# Reading the interface of a minibinder against a DUF488 domain-containing protein

The surface this 92-residue minibinder covers on the DUF488 domain-containing protein mixes aromatic and charged chemistry. A helical segment presents phenylalanines and arginines, nearby strands add nonpolar and charged side chains, and several loops, including the C-terminal tail, complete the site.

Target sequence: MSEKLIYTAGTSNRSVEEFIDILKTYNIKTVIDVRSFPASKRFPHFSKDSLDEILKKEGFEYIYLGRELGGFRKGGYEAYMKTEEFKKGIEKLEEIARSSLSLFFCAEKLFFRCHRRFISEMLSERGWKVLHIVEKDRVFEHKQSIIHQKSFDFA

Starting binder sequence: NEELTPEEKKEALAAIQYGIRMFLNMLEREIGGEITEEQARRVAGKMLDLLAIPKSEEEPTEEAQEAFDKRQELILEQLDKYSREIKEERNQ

Modelled complex:
Amino acid sequence: MSEKLIYTAGTSNRSVEEFIDILKTYNIKTVIDVRSFPASKRFPHFSKDSLDEILKKEGFEYIYLGRELGGFRKGGYEAYMKTEEFKKGIEKLEEIARSSLSLFFCAEKLFFRCHRRFISEMLSERGWKVLHIVEKDRVFEHKQSIIHQKSFDFA
Amino acid sequence: NEELTPEEKKEALAAIQYGIRMFLNMLEREIGGEITEEQARRVAGKMLDLLAIPKSEEEPTEEAQEAFDKRQELILEQLDKYSREIKEERNQ
């Protein structure tokens, strides 16, 4: 019986070659782009059309879900998560991930710095094993927001 | 805006607290076990400035994105540093 498994990563300042090396290392088949702004002047090969072409040439599928799941939402991402548009985006993501081993990504390397933290929490609540790739050799499983540590008061 | 509303301050604090908890969770995964409350408080106190994450609903400038990337590299360096320190404390 297949386990519900999905990977996630951020591109940060990686070259496209480094990103592809990660995909090959983990046998990823489908790359899901959840960036609201899928263009990069700093890293032109990570712009949507360029990346799509490069990944397909390397044998990967590329799917853009930034319209459904992208960050930078008016009123904040948590409010966006309550919408039907977000829920449909999650269902699309799940459909893709059930059919092939998938990775979703944004620009931020650390998931808790971007909207991937919310997508990962939702998928975990829906029974997915979510694996965060921070470096090629540094991967950890997403845990639901269960913390052994105390809250810290800054005021 | 130069000054945050009370609601904006609450959201910023919640985001910082979330970042600290995630960093400590990553740290426990790196060392293969739980850290003590004293170790957690010490690390959290030193990580506060690095884990304070401004929220933006708009696309960041290139300069802002570079600063975010650099800060993330520093956070990962601290993860390595505290992982080593705590493992050494266990072995003493």

Every structure here is predicted, and every outcome reflects a model's assessment of the interface, with no experimental confirmation. Each round edits the incumbent, meaning the best design so far. Target residues are labelled as such, and all others belong to the binder.

## Round 1: A40S/F68V/L79H

A40S/F68V/L79H leaves predicted binding essentially unchanged, so the starting design stays. Position 40 in helix 2 only grazes target Phe152 either way. In helix 3, Val68 keeps the contact with target Glu108, while His79 loses the one with target Arg138, which suggests that the Leu79 contact is dispensable.

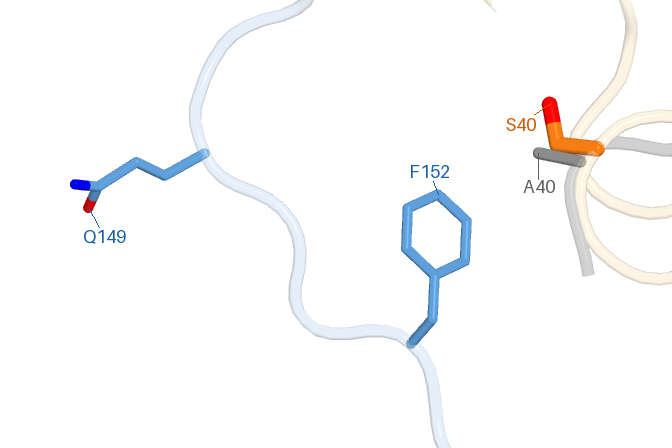
A40S beside target Gln149 and Phe152, with the old side chain in gray, the new one in orange and target residues in blue. These views use one predicted model apiece and draw its polar contacts as dashes; some don't hold up in repeat predictions, and the text doesn't count them.

## Round 2: E37D/D69L/Q72R

With E37D/D69L/Q72R, predicted binding is far weaker, and the edits are dropped. In the incumbent, Glu37 in helix 2 forms a salt bridge with target Lys150, and Asp69 in helix 3 forms one with target Arg42. Nearby, Gln72 hydrogen-bonds to target Glu108 and the backbone of target Lys109 and Leu110. The variant cannot be placed reliably, so disruption of this polar network is only a plausible cause.

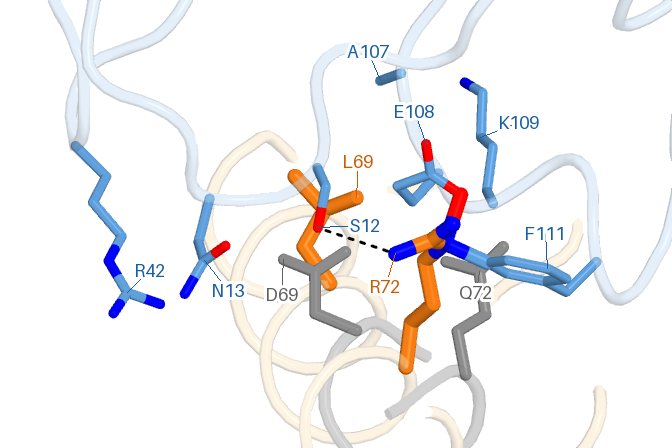
Q72R and D69L near target Ser12, Arg42, Glu108 and Lys109.

## Round 3: M26N

M26N sharply reduces predicted binding and is rejected. Met26 in helix 1 lies against target Phe112 and Phe140. The model finds no dependable arrangement for the variant, but a short, polar asparagine is probably a poor substitute for a flexible, nonpolar chain beside aromatic rings.

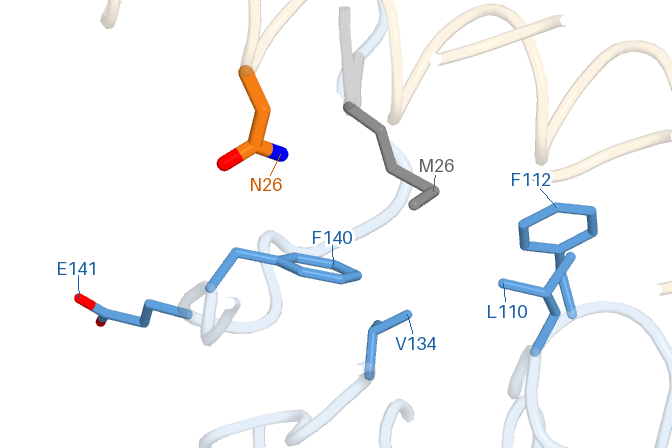
M26N laid onto the incumbent's pose, near target Leu110, Phe112 and Phe140.

## Round 4: I75Y

Predicted binding is weaker with I75Y, so isoleucine stays. Ile75 in helix 3 rests on target Leu110, a simple aliphatic pairing. Tyrosine may be too bulky here, although the variant's placement is too uncertain to show it.

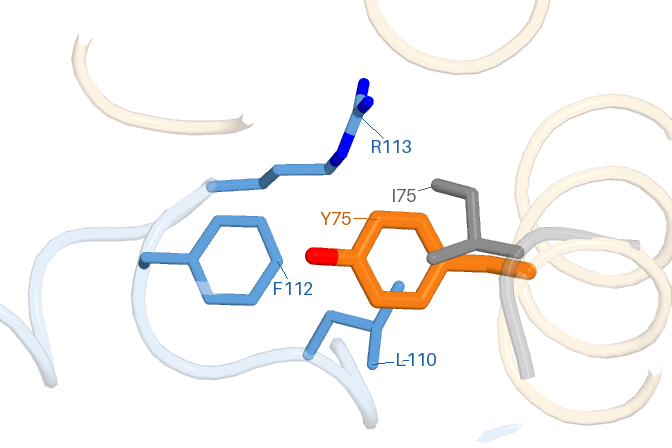
I75Y with target Leu110, Phe112 and Arg113.

## Round 5: R41D

R41D makes no real difference to predicted binding and is not kept. Arg41 in helix 2 touches target Phe152 and sits near the like charge of target Lys150. Aspartate forms a salt bridge with that lysine but gives up the aromatic contact, and the effects may cancel.

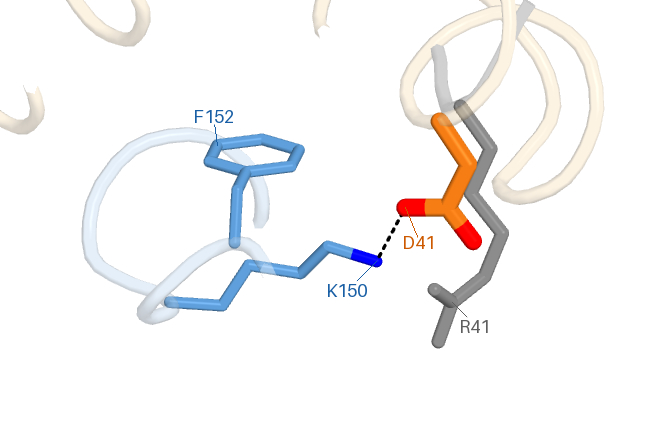
R41D beside target Lys150 and Phe152.

## Round 6: Q17N/E37D/I53S

Predicted binding holds about level with Q17N/E37D/I53S, and the incumbent stands. Asn17 in helix 1 retains a hydrogen bond to the backbone of target Phe152. In the loop, Ser53 hydrogen-bonds to target Arg113, which isoleucine leans against in the incumbent. Asp37 loses the bridge to target Lys150 at no apparent cost, pointing to D69L or Q72R as the likelier trouble in round 2.

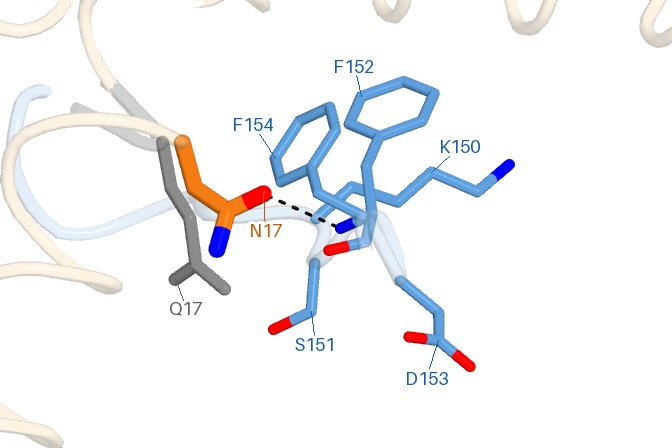
Q17N along the target tail from Lys150 to Phe154.

## Round 7: K55L

K55L leaves predicted binding about the same and is set aside. Neither side chain at this loop position engages the target consistently, so the added hydrophobic surface apparently has no partner.

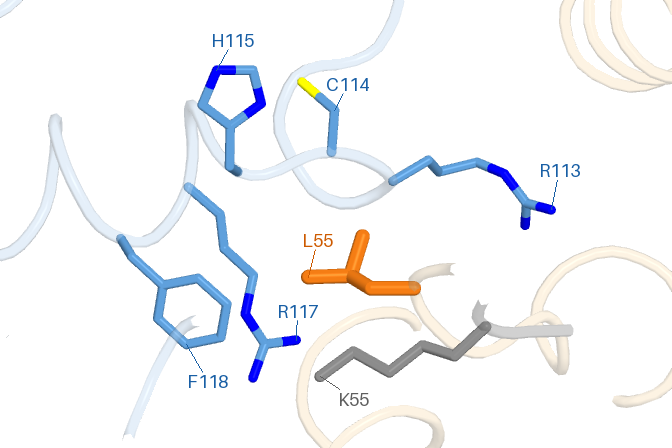
K55L with target Arg113, Arg117 and Phe118.

## Round 8: R29Q

R29Q makes predicted binding far stronger, and this variant becomes the incumbent. Arg29 in helix 1 contacts target Phe140 but brings a positive charge close to target Lys143. Glutamine keeps the aromatic contact and hydrogen-bonds to the backbone of target Glu141, while Asn25 settles against target Lys143. Relief of repulsion and the new bond probably both contribute.

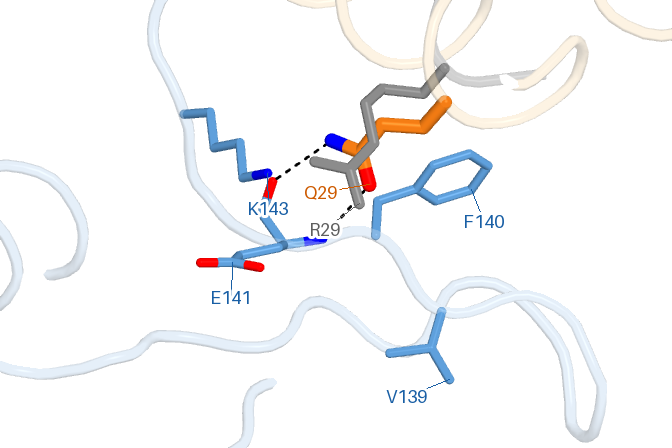
R29Q near target Phe140, Glu141 and Lys143.

## Round 9: Q17I/E57V/F68K

Predicted binding is improved by Q17I/E57V/F68K, and all three edits carry forward. Ile17 trades hydrogen bonds with the target tail for packing against target Phe152, and loop residue 57 remains peripheral. Lys68 forms a salt bridge with target Glu108, which phenylalanine only skims. That charge pairing is an appealing explanation, but this round alone cannot assign credit.

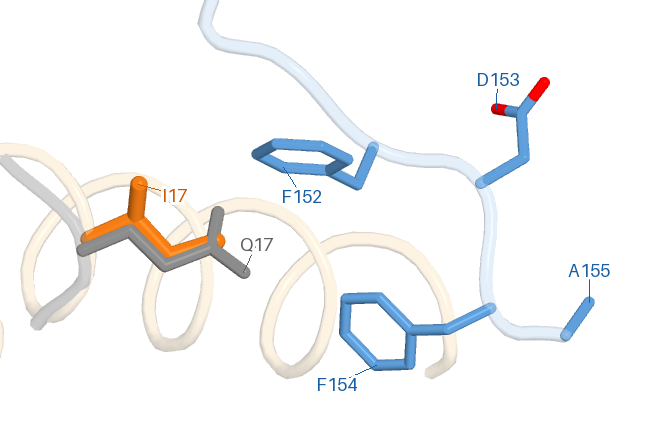
Q17I beside target Phe152, Asp153 and Phe154.

## Round 10: E59Y/Q72R/I75F

E59Y/Q72R/I75F gives much weaker predicted binding and is discarded. Arg72 loses glutamine's hydrogen bonds, bonding to target Ser12 instead and approaching the positive target Lys109. Tyr59 in the loop leaves target Phe37, while Phe75 still reaches target Leu110. The binder also shifts, separating Met26 from target Phe112, so the damage may extend beyond the edited sites.

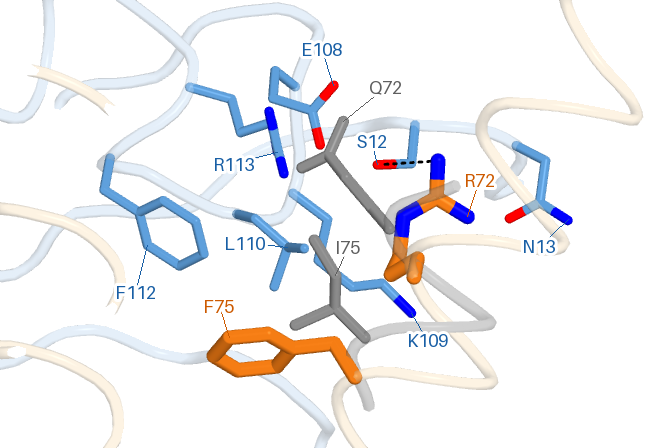
Q72R and I75F among target Ser12, Lys109, Leu110 and Phe112.

## Round 11: K68F

Reverting position 68 with K68F reduces predicted binding, so lysine stays. Phenylalanine lies against target Arg113, and the salt bridge to target Glu108 disappears. This isolates one edit from round 9 and supports a real contribution from Lys68, probably through its charge.

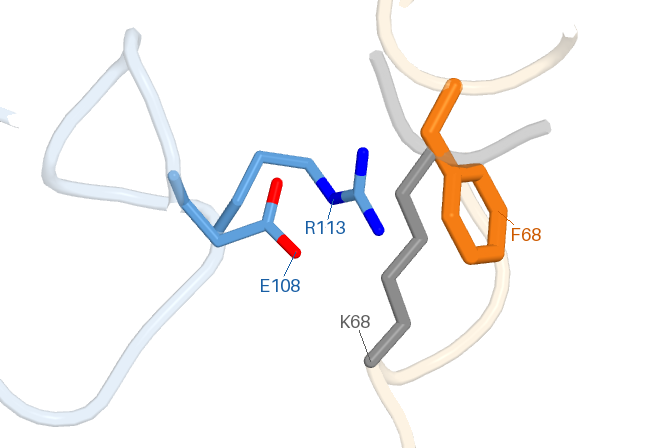
K68F with target Glu108 and Arg113.

## Round 12: A15Q

With A15Q, predicted binding is effectively unchanged, and the incumbent remains. Ala15 in helix 1 hardly reaches target Arg117, whereas glutamine hydrogen-bonds to it. Such a bond may do little more than replace bonds to water.

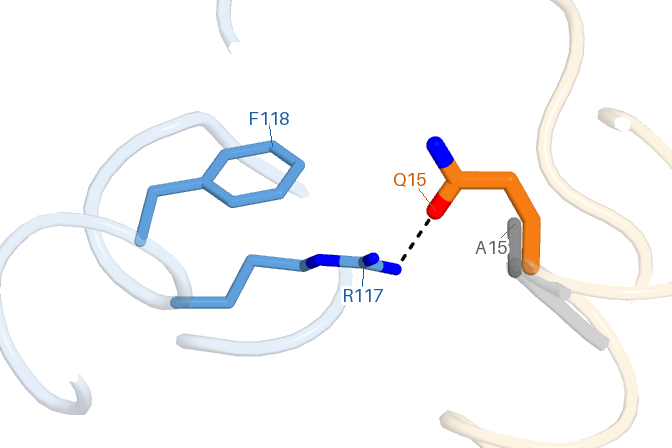
A15Q near target Arg117 and Phe118.

## Round 13: V57E/E73K/L79K

Predicted binding is greatly reduced by V57E/E73K/L79K, and none of the edits is kept. Position 57 stays marginal. In helix 3, Lys73 loses glutamate's hydrogen bond to target Asn13, and Lys79 puts a positive charge beside target Arg138. The lysines are the likelier culprits, though neither is tested alone.

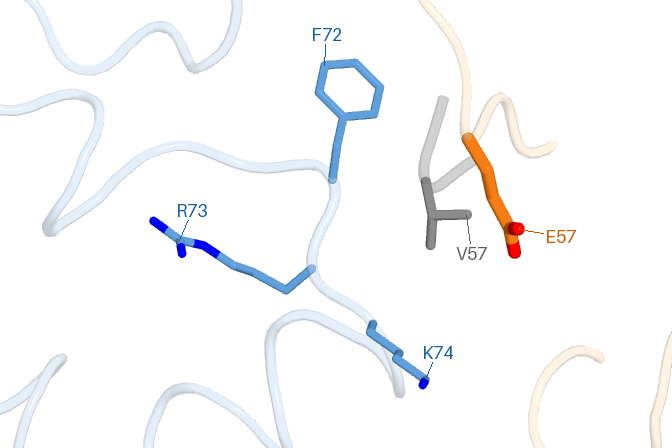
V57E by target Phe72, Arg73 and Lys74.

## Round 14: Y18R

Y18R weakens predicted binding, so tyrosine is retained. Tyr18 in helix 1 nestles among target Phe111, Phe112 and Arg117 and hydrogen-bonds to target Glu121. Arginine loses these contacts and faces the like charge of target Arg117. The site seems suited to an aromatic ring with a polar tip.

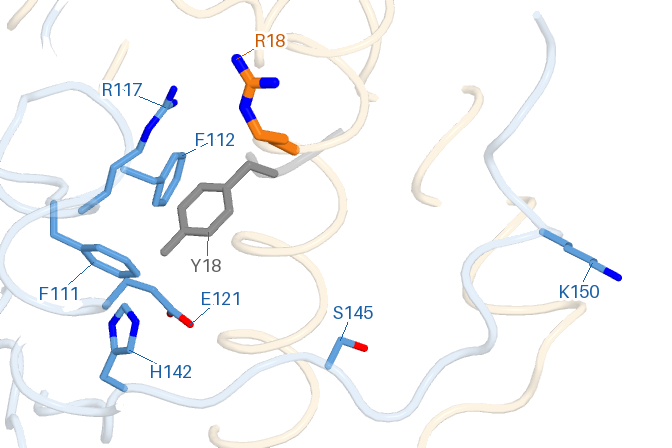
Y18R among target Phe111, Phe112, Arg117 and Glu121.

## Round 15: L76F

Predicted binding is reduced with L76F, which is dropped. Leu76 in helix 3 spans target Leu110 and Val134, but phenylalanine keeps only the valine contact, and Tyr18 parts from target Phe111. Both side chains are nonpolar, so shape is the probable issue.

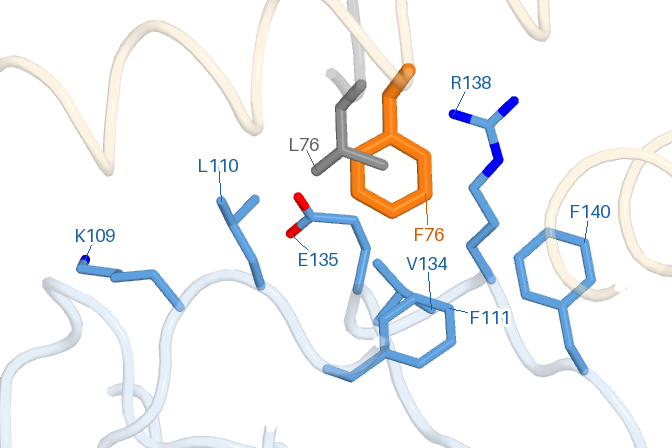
L76F near target Leu110, Val134 and Phe140.

## Round 16: I16L/I17Q

I16L/I17Q yields stronger predicted binding and becomes the incumbent. Neither new helix 1 residue holds a lasting target contact, and the packing of Ile17 against target Phe152 is gone. Ile20 gains a contact with target Phe154, but that also occurs in round 11, so the contacts do not clearly explain the gain.

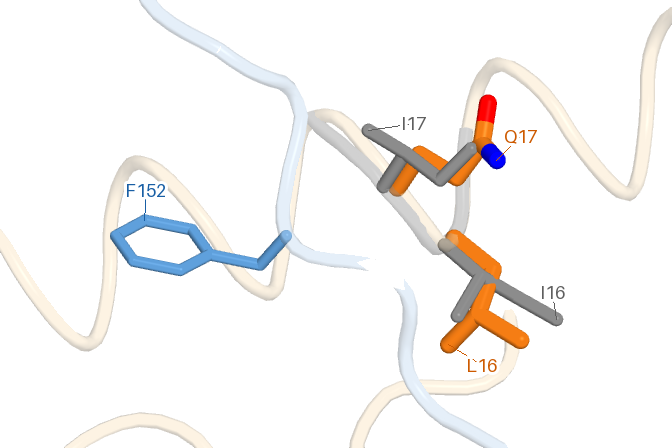
I16L and I17Q with target Phe152.

## Round 17: N25H/A52K

N25H/A52K leaves predicted binding much as it is, and neither edit is adopted. His25 in helix 1 meets target Lys143 just as asparagine does. Loop residue 52 bonds to target Arg113 through its own backbone, which probably explains why the side chain can vary.

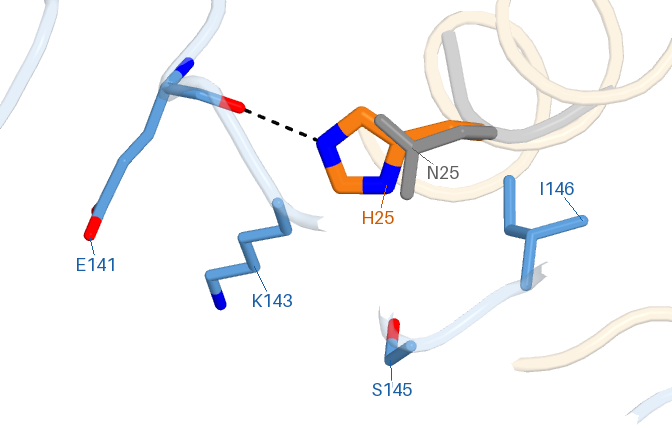
N25H near target Lys143, Ser145 and Ile146.

## Round 18: L51F/E58R/Q72R

Predicted binding is far weaker with L51F/E58R/Q72R, so the incumbent holds. Phe51 in helix 2 still touches target Phe112 but loses the backbone hydrogen bond to target Arg113, and loop residue Arg58 finds no regular partner. Arg72 again gives up glutamine's hydrogen bonds and sits near target Lys109. Every variant containing Q72R fares very poorly, which implicates it without isolating it.

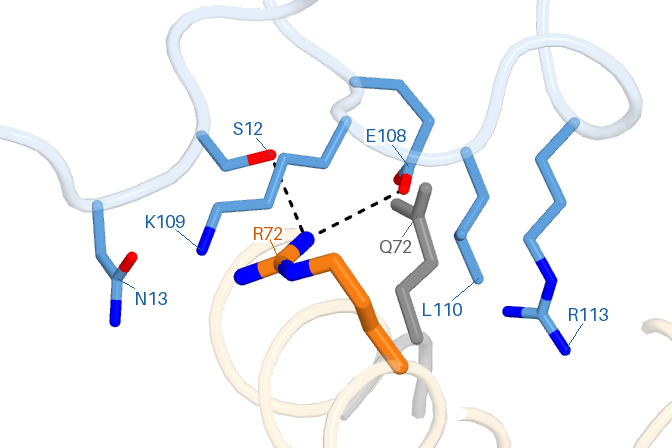
Q72R near target Ser12, Glu108, Lys109 and Leu110.

## The best design and what the target wants

The best design overall is the round 16 variant, with far stronger predicted binding than the start. It carries I16L/R29Q/E57V/F68K, with position 17 back at glutamine.

Final binder sequence: NEELTPEEKKEALAALQYGIRMFLNMLEQEIGGEITEEQARRVAGKMLDLLAIPKSVEEPTEEAQEAKDKRQELILEQLDKYSREIKEERNQ

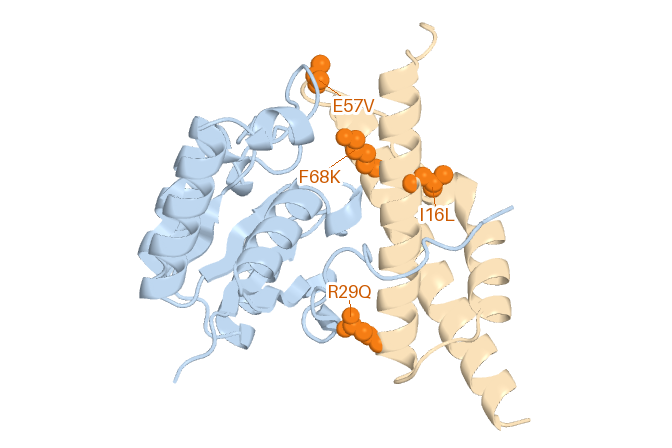
The final complex, with the target in pale blue, the binder in pale orange and side chains that differ from the start as orange spheres.

On helix 1, the predictions favor covering the target's aromatic patch. That means a tyrosine at 18 against target Phe111 and Phe112, and a nonpolar methionine at 26 against target Phe112 and Phe140. At 29, they favor a neutral hydrogen-bonding residue such as glutamine that reaches the backbone of target Glu141.

On helix 3, they favor lysine at 68 opposite target Glu108, and aliphatic residues at 75 and 76 over target Leu110 and Val134. Glutamine at 72, bonded to the target loop from Glu108 to Leu110, also appears important, though the evidence comes from combined edits.

The predictions disfavor arginine at 18 or 29, a short polar residue at 26 and aromatic rings at 75 or 76. Positive charge at 72, 73 or 79 is also suspect. Extra polar contacts at 15 or 41 bring no clear predicted gain, so the priorities are preserving the nonpolar fit and keeping positive side chains away from the target's lysines and arginines.